Side-chain swaps in a minibinder against a cupin domain

The target was a cupin type-1 domain-containing protein from the Patescibacteria group, and the sequence used may be just one domain of it.

Target sequence: MNTKFSNQKIKPVFGDSRGNIFDILEIPVTHIGKITFKKGAVRGNHYHKKSTQYSYVIGGKLELTIMGLNNKKIKKIILSEGDLTTIPPKMIHIYRALANSSILDITTYARGKKGYEEDTIRVKNDHV

Starting design: KTEEEEEKELSVRILSGLKPLIIDEAKEIIKDPKLTEEEKEEFFEEIIKDLKEFKKNFKDNPEAAKILEEALKEVEELFKEYLEEVNQ

Computed backbone of the complex, before any changes:
């Protein structure tokens, strides 16, 4: 896996008096979920063994804490509307909402038979 | 405190929260009717391998390494019980 952690503000590809058009991701994806946070909510504190996670902030403000399990480095990043994060495998990630917030949680499932990683992300967000 | 000491303490806090989640997911894998026995075994083998590697990576942080060792022992125990159950 050669994907690296990144965070970028997605900018419009076109705009006029009607509004803006944004291209968020141009890769094949198999799962998109929406996750909402009330202010102060904490979600995550898990990692993926093989999957890359893409997170797009629809609205609000979140603190993302990441820790690479191989390099032990910890980073804290403030996310806001329009930020797209790419989180590689073997990286713990924790979101803390600084305001009422929502994100798109996007993954590229290799296959459904390893549903633990993909299924857990979408339906079981009650953990730390 | 130094930056290194703060990072080590934060690592311990993060791993303390991660441990129960790993254990809970291992329990869910055992119960998942969509997974074959082979797939469940692969999950356990992979997570055990990962936990051993993570413990080695955290050797310079004994408290973090202890948390990872505890998670490893619990997962290994769950896997042993699972294998005994399916081999009867």
């Amino acid at each position: 896996m050669n994907t690296k952690f990144s965070n970028q503000k997605i900018k419009p590809v076109f705009g006029d008096s009607r509004g803006n058009i944004f291209d968020i991701l141009e890769i094949p994806v198999t799962h998109i979920g929406k996750i909402t946070f009330k202010k102060g909510a904490v979600r995550g504190n898990h990692y993926h063994k093989k999957s890359t996670q893409y997170s797009y902030v629809i609205g609000g403000k979140l603190e993302l804490t990441i820790m690479g399990l191989n390099n032990k480095k910890i980073k804290k990043i403030i996310l806001s509307e329009g930020d797209l994060t790419t989180i590689p495998p073997k990286m713990i990630h924790i979101y803390r909402a600084l305001a009422n917030s929502s994100i798109l949680d996007i993954t590229t499932y290799a296959r459904g038979k390893k549903g633990y990683e993909e299924d857990t992300i979408r339906v079981k967000n009650d953990h730390v | 405190k130094t930056e290194e000491e703060e990072e080590k303490e934060l690592s311990v806090r993060i791993l303390s929260g991660l441990k129960p989640l790993i254990i809970d997911e291992a329990k869910e894998i055992i119960k998942d009717p969509k997974l074959t026995e082979e797939e469940k075994e692969e999950f356990f083998e992979e997570i055990i391998k990962d936990l051993k590697e993570f413990k080695k990576n955290f050797k310079d942080n004994p408290e973090a390494a202890k948390i990872l060792e505890e998670a490893l022992k619990e997962v290994e125990e769950l896997f042993k019980e699972y294998l005994e159950e399916v081999n009867q």

All structures and outcomes here were computed with a structural model, so the effects are plausible predictions that no experiment has checked.

The 88-residue binder met the target mainly with its first two helices. On helix 1, L10, I14, L15 and L18 covered a largely hydrophobic surface formed by the target's Y47, M67, I74, I92 and I94, while the binder's L21 lay against target N45, H127 and V128. From helix 2, F54 rested on target Y47, L69 and K90, and F58 on target M67 and K72. The binder's acidic E42, E46, D50 and D60 formed salt bridges with the target's K114, K50, K90 and K72, respectively. Each design below was made from, and compared with, the best one up to that point, called the parent.

1. Swapping D to E at position 50 was predicted to weaken binding greatly. The parent's D50, on helix 2, formed a salt bridge with target K90, whereas the variant could not be placed reliably on the target. Glutamate keeps the charge but is one methylene longer, so this site may be sensitive to the reach of the acid. The swap was dropped.

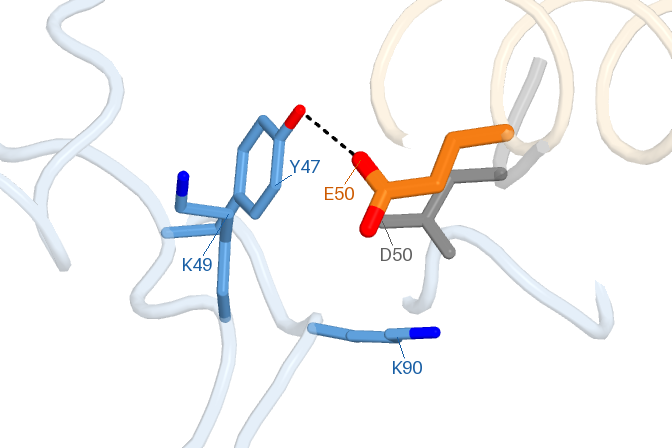
D to E at binder position 50, with the old side chain in gray, the new one in orange, and target residues Y47, K49 and K90 in blue. In every panel, a dashed line is a polar contact in that particular model; the text follows the consensus of the predictions, so the two can differ.

2. This design combined L to T at position 18, L to T at position 21 and E to Q at position 39, and the modelled interaction got much weaker. In the parent, L18 had touched target N45, Y47 and I92, L21 had touched target N45, H127 and V128, and E39 had leaned on target K113. No dependable binding arrangement remained. A small polar threonine may cover the surface under L18 poorly, but no single swap could be blamed, and none was kept.

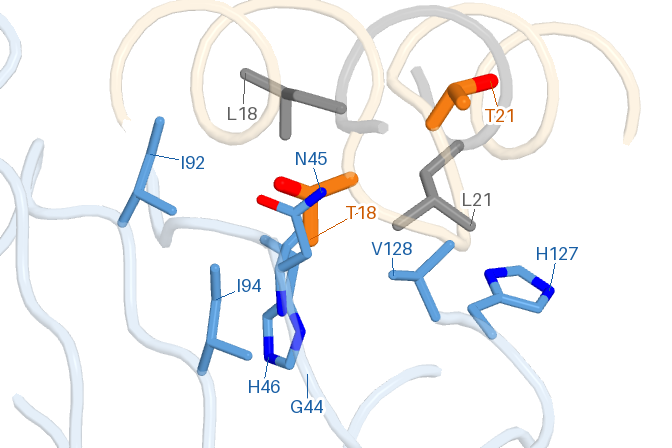
L to T at positions 18 and 21, with the variant laid onto the parent's pose near target N45, I92, I94, H127 and V128.

3. With I to M at position 47, predicted binding stayed about the same. The isoleucine on helix 2 had only grazed target Y47, and methionine made no lasting contact. Elsewhere, binder E39 picked up target Y116 and binder L21 lost target H127. Either hydrophobic side chain seemed acceptable at this marginal site, and the parent was retained.

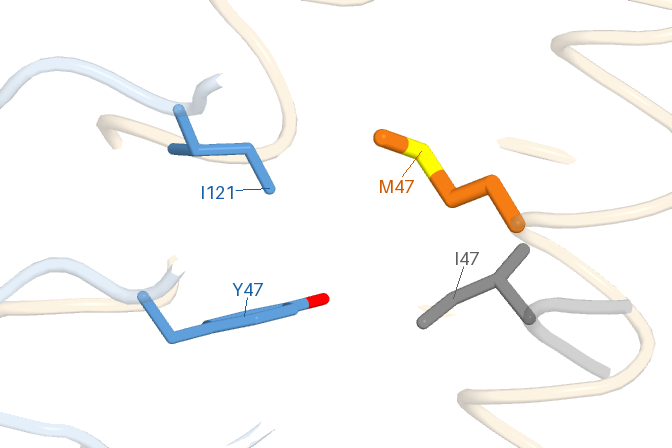
I to M at position 47, beside target Y47 and I121.

4. The modelled interaction got weaker with E to Y at position 25. The glutamate, on helix 1, had merely brushed target T120, yet the tyrosine variant had no well-defined position on the target. So light a contact does not explain the loss, although the bulky ring or the missing negative charge may have mattered. E25 stayed.

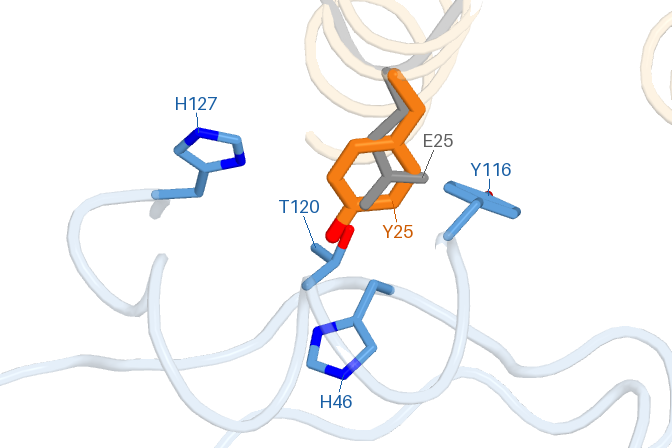
E to Y at position 25, with the variant laid onto the parent's pose near target H46, Y116, T120 and H127.

5. Changing I to R at position 29 made little difference to predicted binding. The isoleucine, late in helix 1, had no consistent target partner, and arginine only just reached target E118. The opposite charges came close without forming a salt bridge, and the swap was not carried forward.

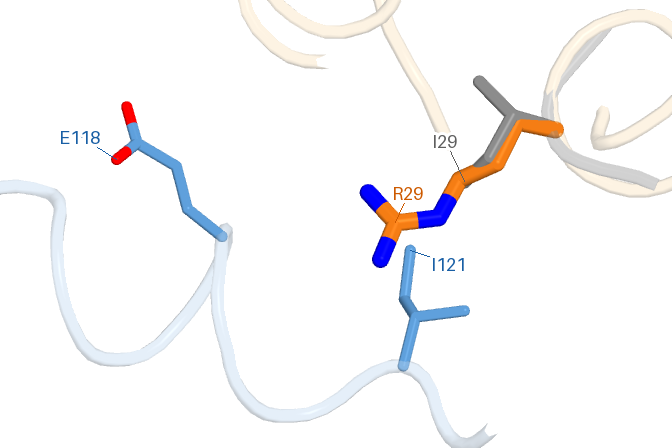
I to R at position 29, with the old binder laid onto the new pose near target E118 and I121.

6. Together, L to R at position 18, E to A at position 39 and D to I at position 50 were predicted to weaken binding severely. The model found no convincing fit to replace the contacts of L18 with target N45, Y47 and I92, of E39 with target K113, and of D50 with target K90. The design put a charge into a hydrophobic contact and removed the acid from a salt bridge. Either could have been costly, but their effects could not be separated, and all three swaps were discarded.

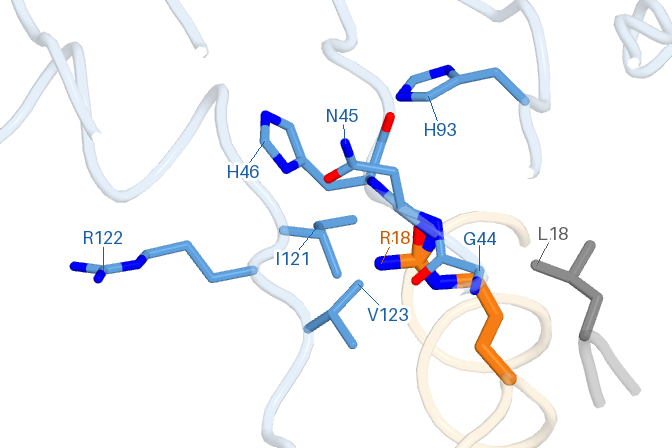
L to R at position 18, among target N45, H46, H93, I121, R122 and V123.

7. After F to S at position 58, the modelled interaction got far weaker. The phenylalanine, at the end of helix 2, had lain against target M67 and K72, and with serine the binder's placement became uncertain. A ring can cover both a methionine and the hydrocarbon stem of a lysine, which a small hydroxyl side chain cannot, so lost nonpolar packing was the likely cause. F58 was retained.

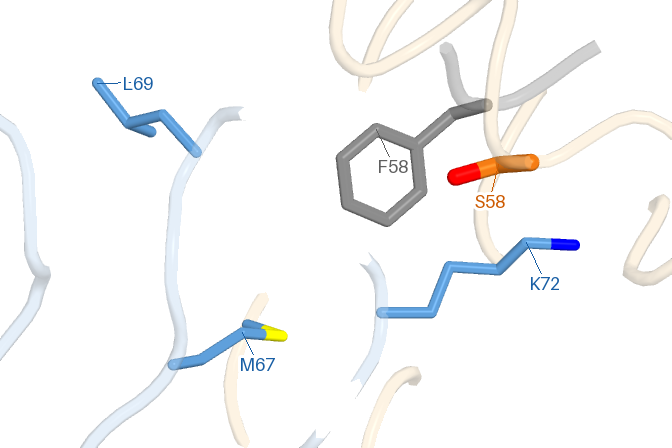
F to S at position 58, next to target M67, L69 and K72.

8. Swapping K to R at position 34 was predicted to strengthen binding. In the loop between helices 1 and 2, the lysine had made no regular target contact, and arginine only skimmed target T120. More changed elsewhere: binder E25 formed a salt bridge with target K49, and binder I29 and D50 settled against target I121 and K90, respectively, while binder L21 lost target H127. The benefit may therefore have been indirect. This design became the parent.

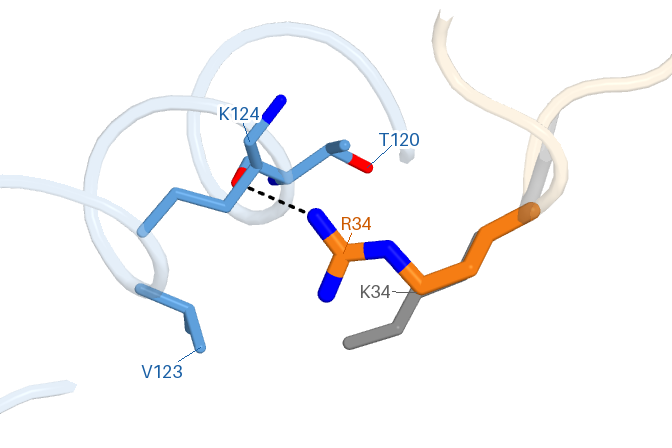
K to R at position 34, with the old binder laid onto the new pose near target T120, V123 and K124.

9. With L to G at position 21, the modelled interaction got much stronger. The leucine on helix 1 had rested on target N45, whereas glycine hardly met target R122 and K124, and the binder shifted. Binder G17 gained a backbone-to-backbone hydrogen bond with target K124, and binder L18 gained target L69 and V123. The costs were the hydrogen bonds from binder E7 and I14 to target I74 and N45, respectively, and the salt bridge from binder E25 to target K49. Glycine is usually unfavorable in a helix, but removing the side chain probably made room for a better fit against the target's C-terminal stretch. The swap was carried forward.

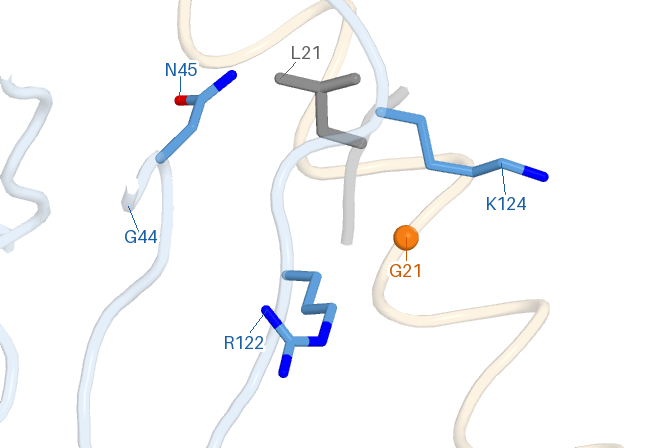
L to G at position 21, near target G44, N45, R122 and K124.

10. Three swaps, I to Q at position 14, F to W at position 43 and I to M at position 47, left predicted binding essentially unchanged. Q14 kept the contact with target M67 but traded target I92 for a hydrogen bond to target N45. Where F43 had grazed target K49 and I121, W43 pressed against target K49 and hydrogen-bonded to the backbone of target E118. Position 47 remained peripheral. Binder I29 and L35 also reached target E118, while binder L10 lost target I74. Gains and losses may have cancelled, and the parent stood.

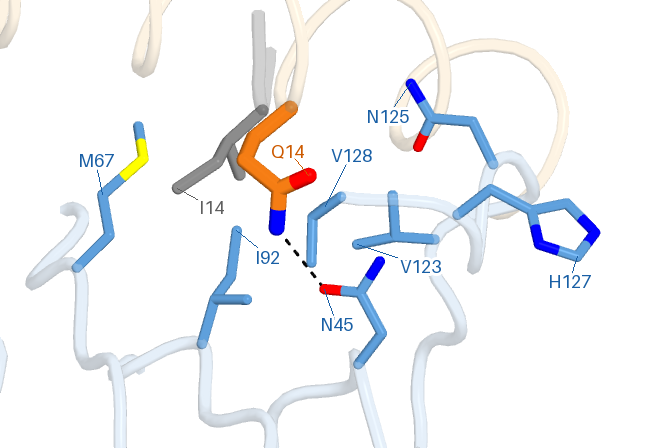
I to Q at position 14, surrounded by target N45, M67, I92, V123 and H127.

11. Replacing L with Y at position 15 was predicted to weaken binding sharply. The leucine on helix 1 had touched target M67, and tyrosine touched both that residue and target L69. However, binder F58 lost those same two partners, and binder N57 lost its hydrogen bond to the backbone of target L69. The larger ring apparently crowded out the end of helix 2, a loss that new contacts from binder F43 and D50 did not repay. L15 stayed.

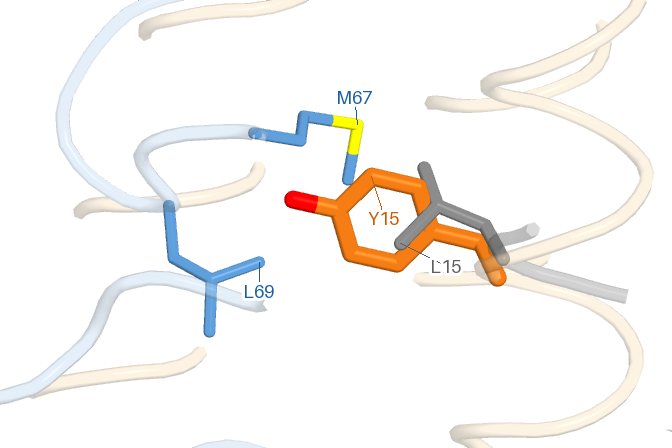
L to Y at position 15, against target M67 and L69.

12. The modelled interaction held about level with F to W at position 54. On helix 2, phenylalanine had contacted target L69 and K90. Tryptophan kept both, added target Y47 and N70, and hydrogen-bonded to the latter. The site seemed to have room for either ring, but the extra contacts brought no clear advantage, so F54 remained.

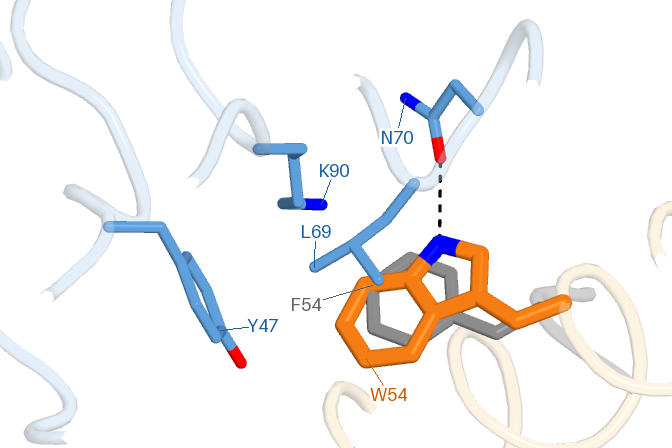
F to W at position 54, among target Y47, L69, N70 and K90.

13. Swapping R to Q at position 13 had no clear effect on predicted binding. The arginine on helix 1 had lightly touched target N125 and H127. With glutamine, the binder's backbone at this position hydrogen-bonded to target N125, and binder E46 gained a salt bridge with target K49. The positive charge at position 13 seemed dispensable, but the parent was kept.

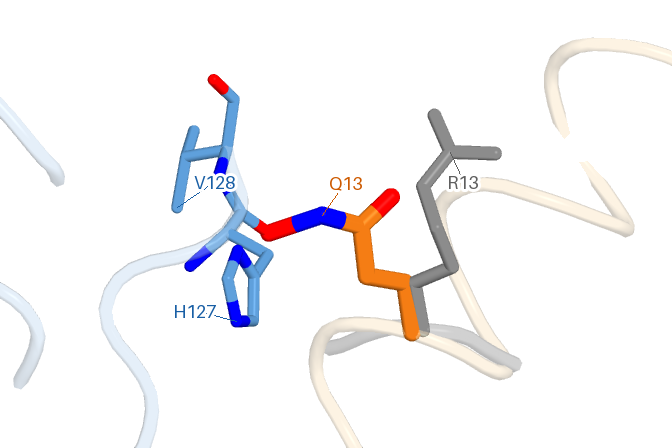
R to Q at position 13, beside target H127 and V128.

14. Made alone, I to Q at position 14 left the modelled interaction much as it was. As in design 10, glutamine stayed on target M67, gave up target I92 and hydrogen-bonded to target N45. Binder S11 gained target M67, and binder L10 again lost target I74. The new hydrogen bond plausibly offset the lost hydrophobic contact, and the swap was not adopted.

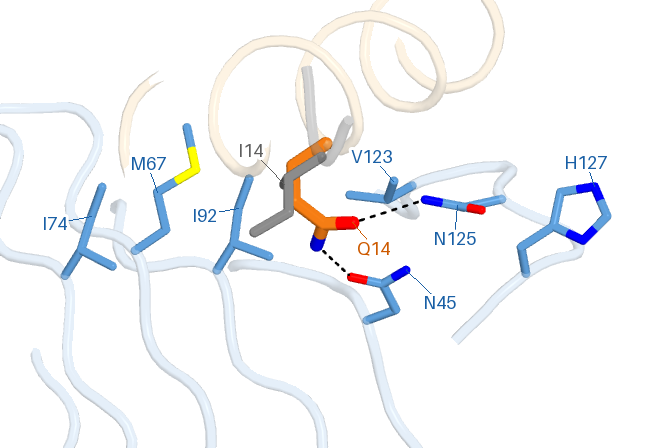
I to Q at position 14, with target N45, M67, I74 and I92 nearby.

15. The combination of L to F at position 10, D to R at position 32 and F to W at position 43 was predicted to strengthen binding. L10 had touched only target I74, whereas F10 spread across target T65, M67 and I74. D32, in the loop, had lacked a stable partner, while R32 formed a salt bridge with target E118. W43 replaced the faint contacts of F43 by lying against target E118 and hydrogen-bonding to its backbone through the indole NH, which phenylalanine lacks. Binder R34 also paired with target E118, and binder I22 took over from E25 at target I121. Both broader nonpolar coverage and charge pairing may have helped, but no swap was tested alone. All three entered the new parent.

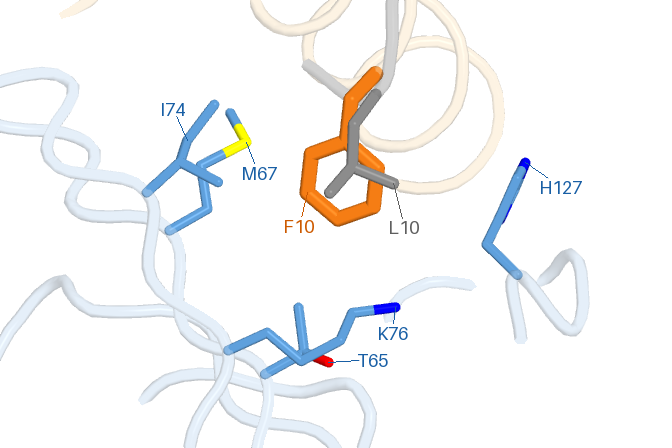
L to F at position 10, near target T65, M67, I74 and K76.

16. With Y in place of R at position 34, predicted binding barely moved. The loop arginine's salt bridge with target E118 gave way to a hydrogen bond to the same residue, and the tyrosine also lay against target K114 and E118. Binder E25 regained target I121. A charge here seemed optional, perhaps because binder R32 was still available to the target's acid. R34 was retained.

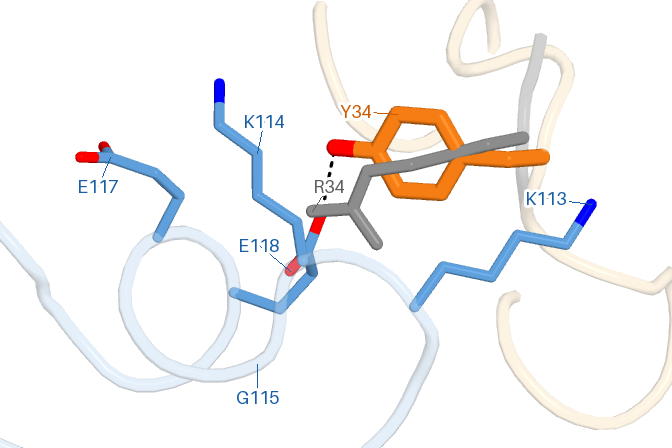
R to Y at position 34, beside target K113, K114, E117 and E118.

17. Swapping R to V at position 13 neither strengthened nor weakened the modelled interaction appreciably. The arginine had lain against target H127, while the shorter valine only brushed target N125 and H127. As with glutamine in design 13, the result suggested that this side chain contributed little. The parent was unchanged.

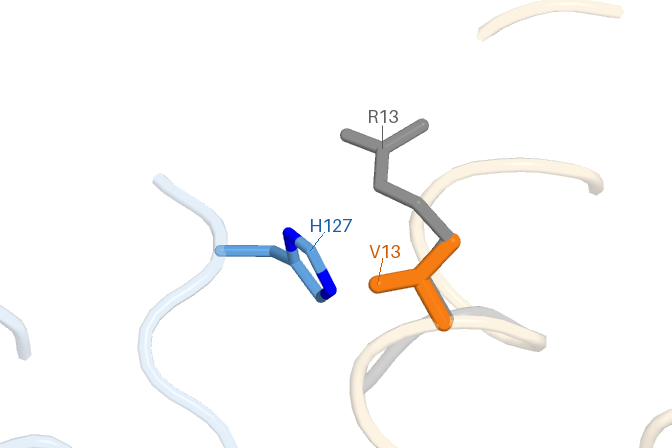
R to V at position 13, next to target H127.

The best design overall was design 15, which was predicted to bind much more strongly than the start and had a confidently modelled interface. It carried L to F at position 10, L to G at position 21, D to R at position 32, K to R at position 34 and F to W at position 43.

Final design: KTEEEEEKEFSVRILSGLKPGIIDEAKEIIKRPRLTEEEKEEWFEEIIKDLKEFKKNFKDNPEAAKILEEALKEVEELFKEYLEEVNQ

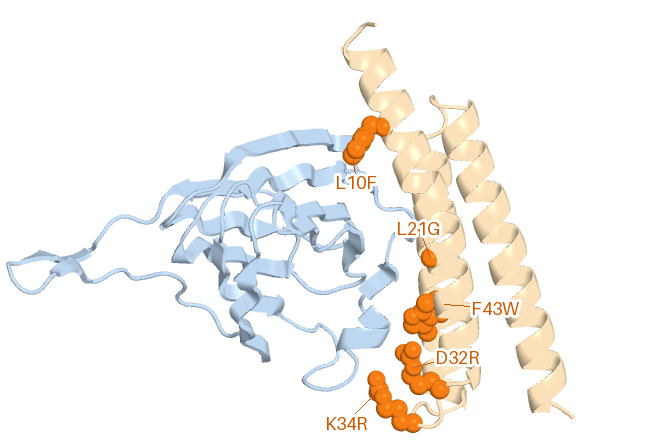
The whole final complex, with the target in pale blue, the binder in pale orange, and the side chains that differ from the start as orange spheres.

The predictions favored a binder that covered the target's Y47, M67, L69, I74 and I92 with well-fitted nonpolar side chains. In the final design these were F10, I14, L15, L18, F54 and F58. Position 58 did far better with its ring than with serine, and position 15 with leucine than with tyrosine, while position 54 accepted tryptophan and position 14 accepted glutamine. Both designs that replaced L18 fared badly, though each included other swaps. At position 21, glycine was strongly favored over leucine, apparently letting helix 1 settle against target V123 and K124.

Around that patch, the models favored binder acids facing the target's lysines: D24 with target K124, E46 with target K50, D50 with target K90 and D60 with target K72. Target E118 was engaged by the binder's R32, R34 and W43, with tyrosine serving about as well at position 34. Positions 13, 29 and 47 tolerated the alternatives tried. The predictions argued against lengthening D50 to glutamate, putting tyrosine at position 15 or 25, or shrinking F58 to serine, and against adding a contact that displaced a neighboring side chain from the target.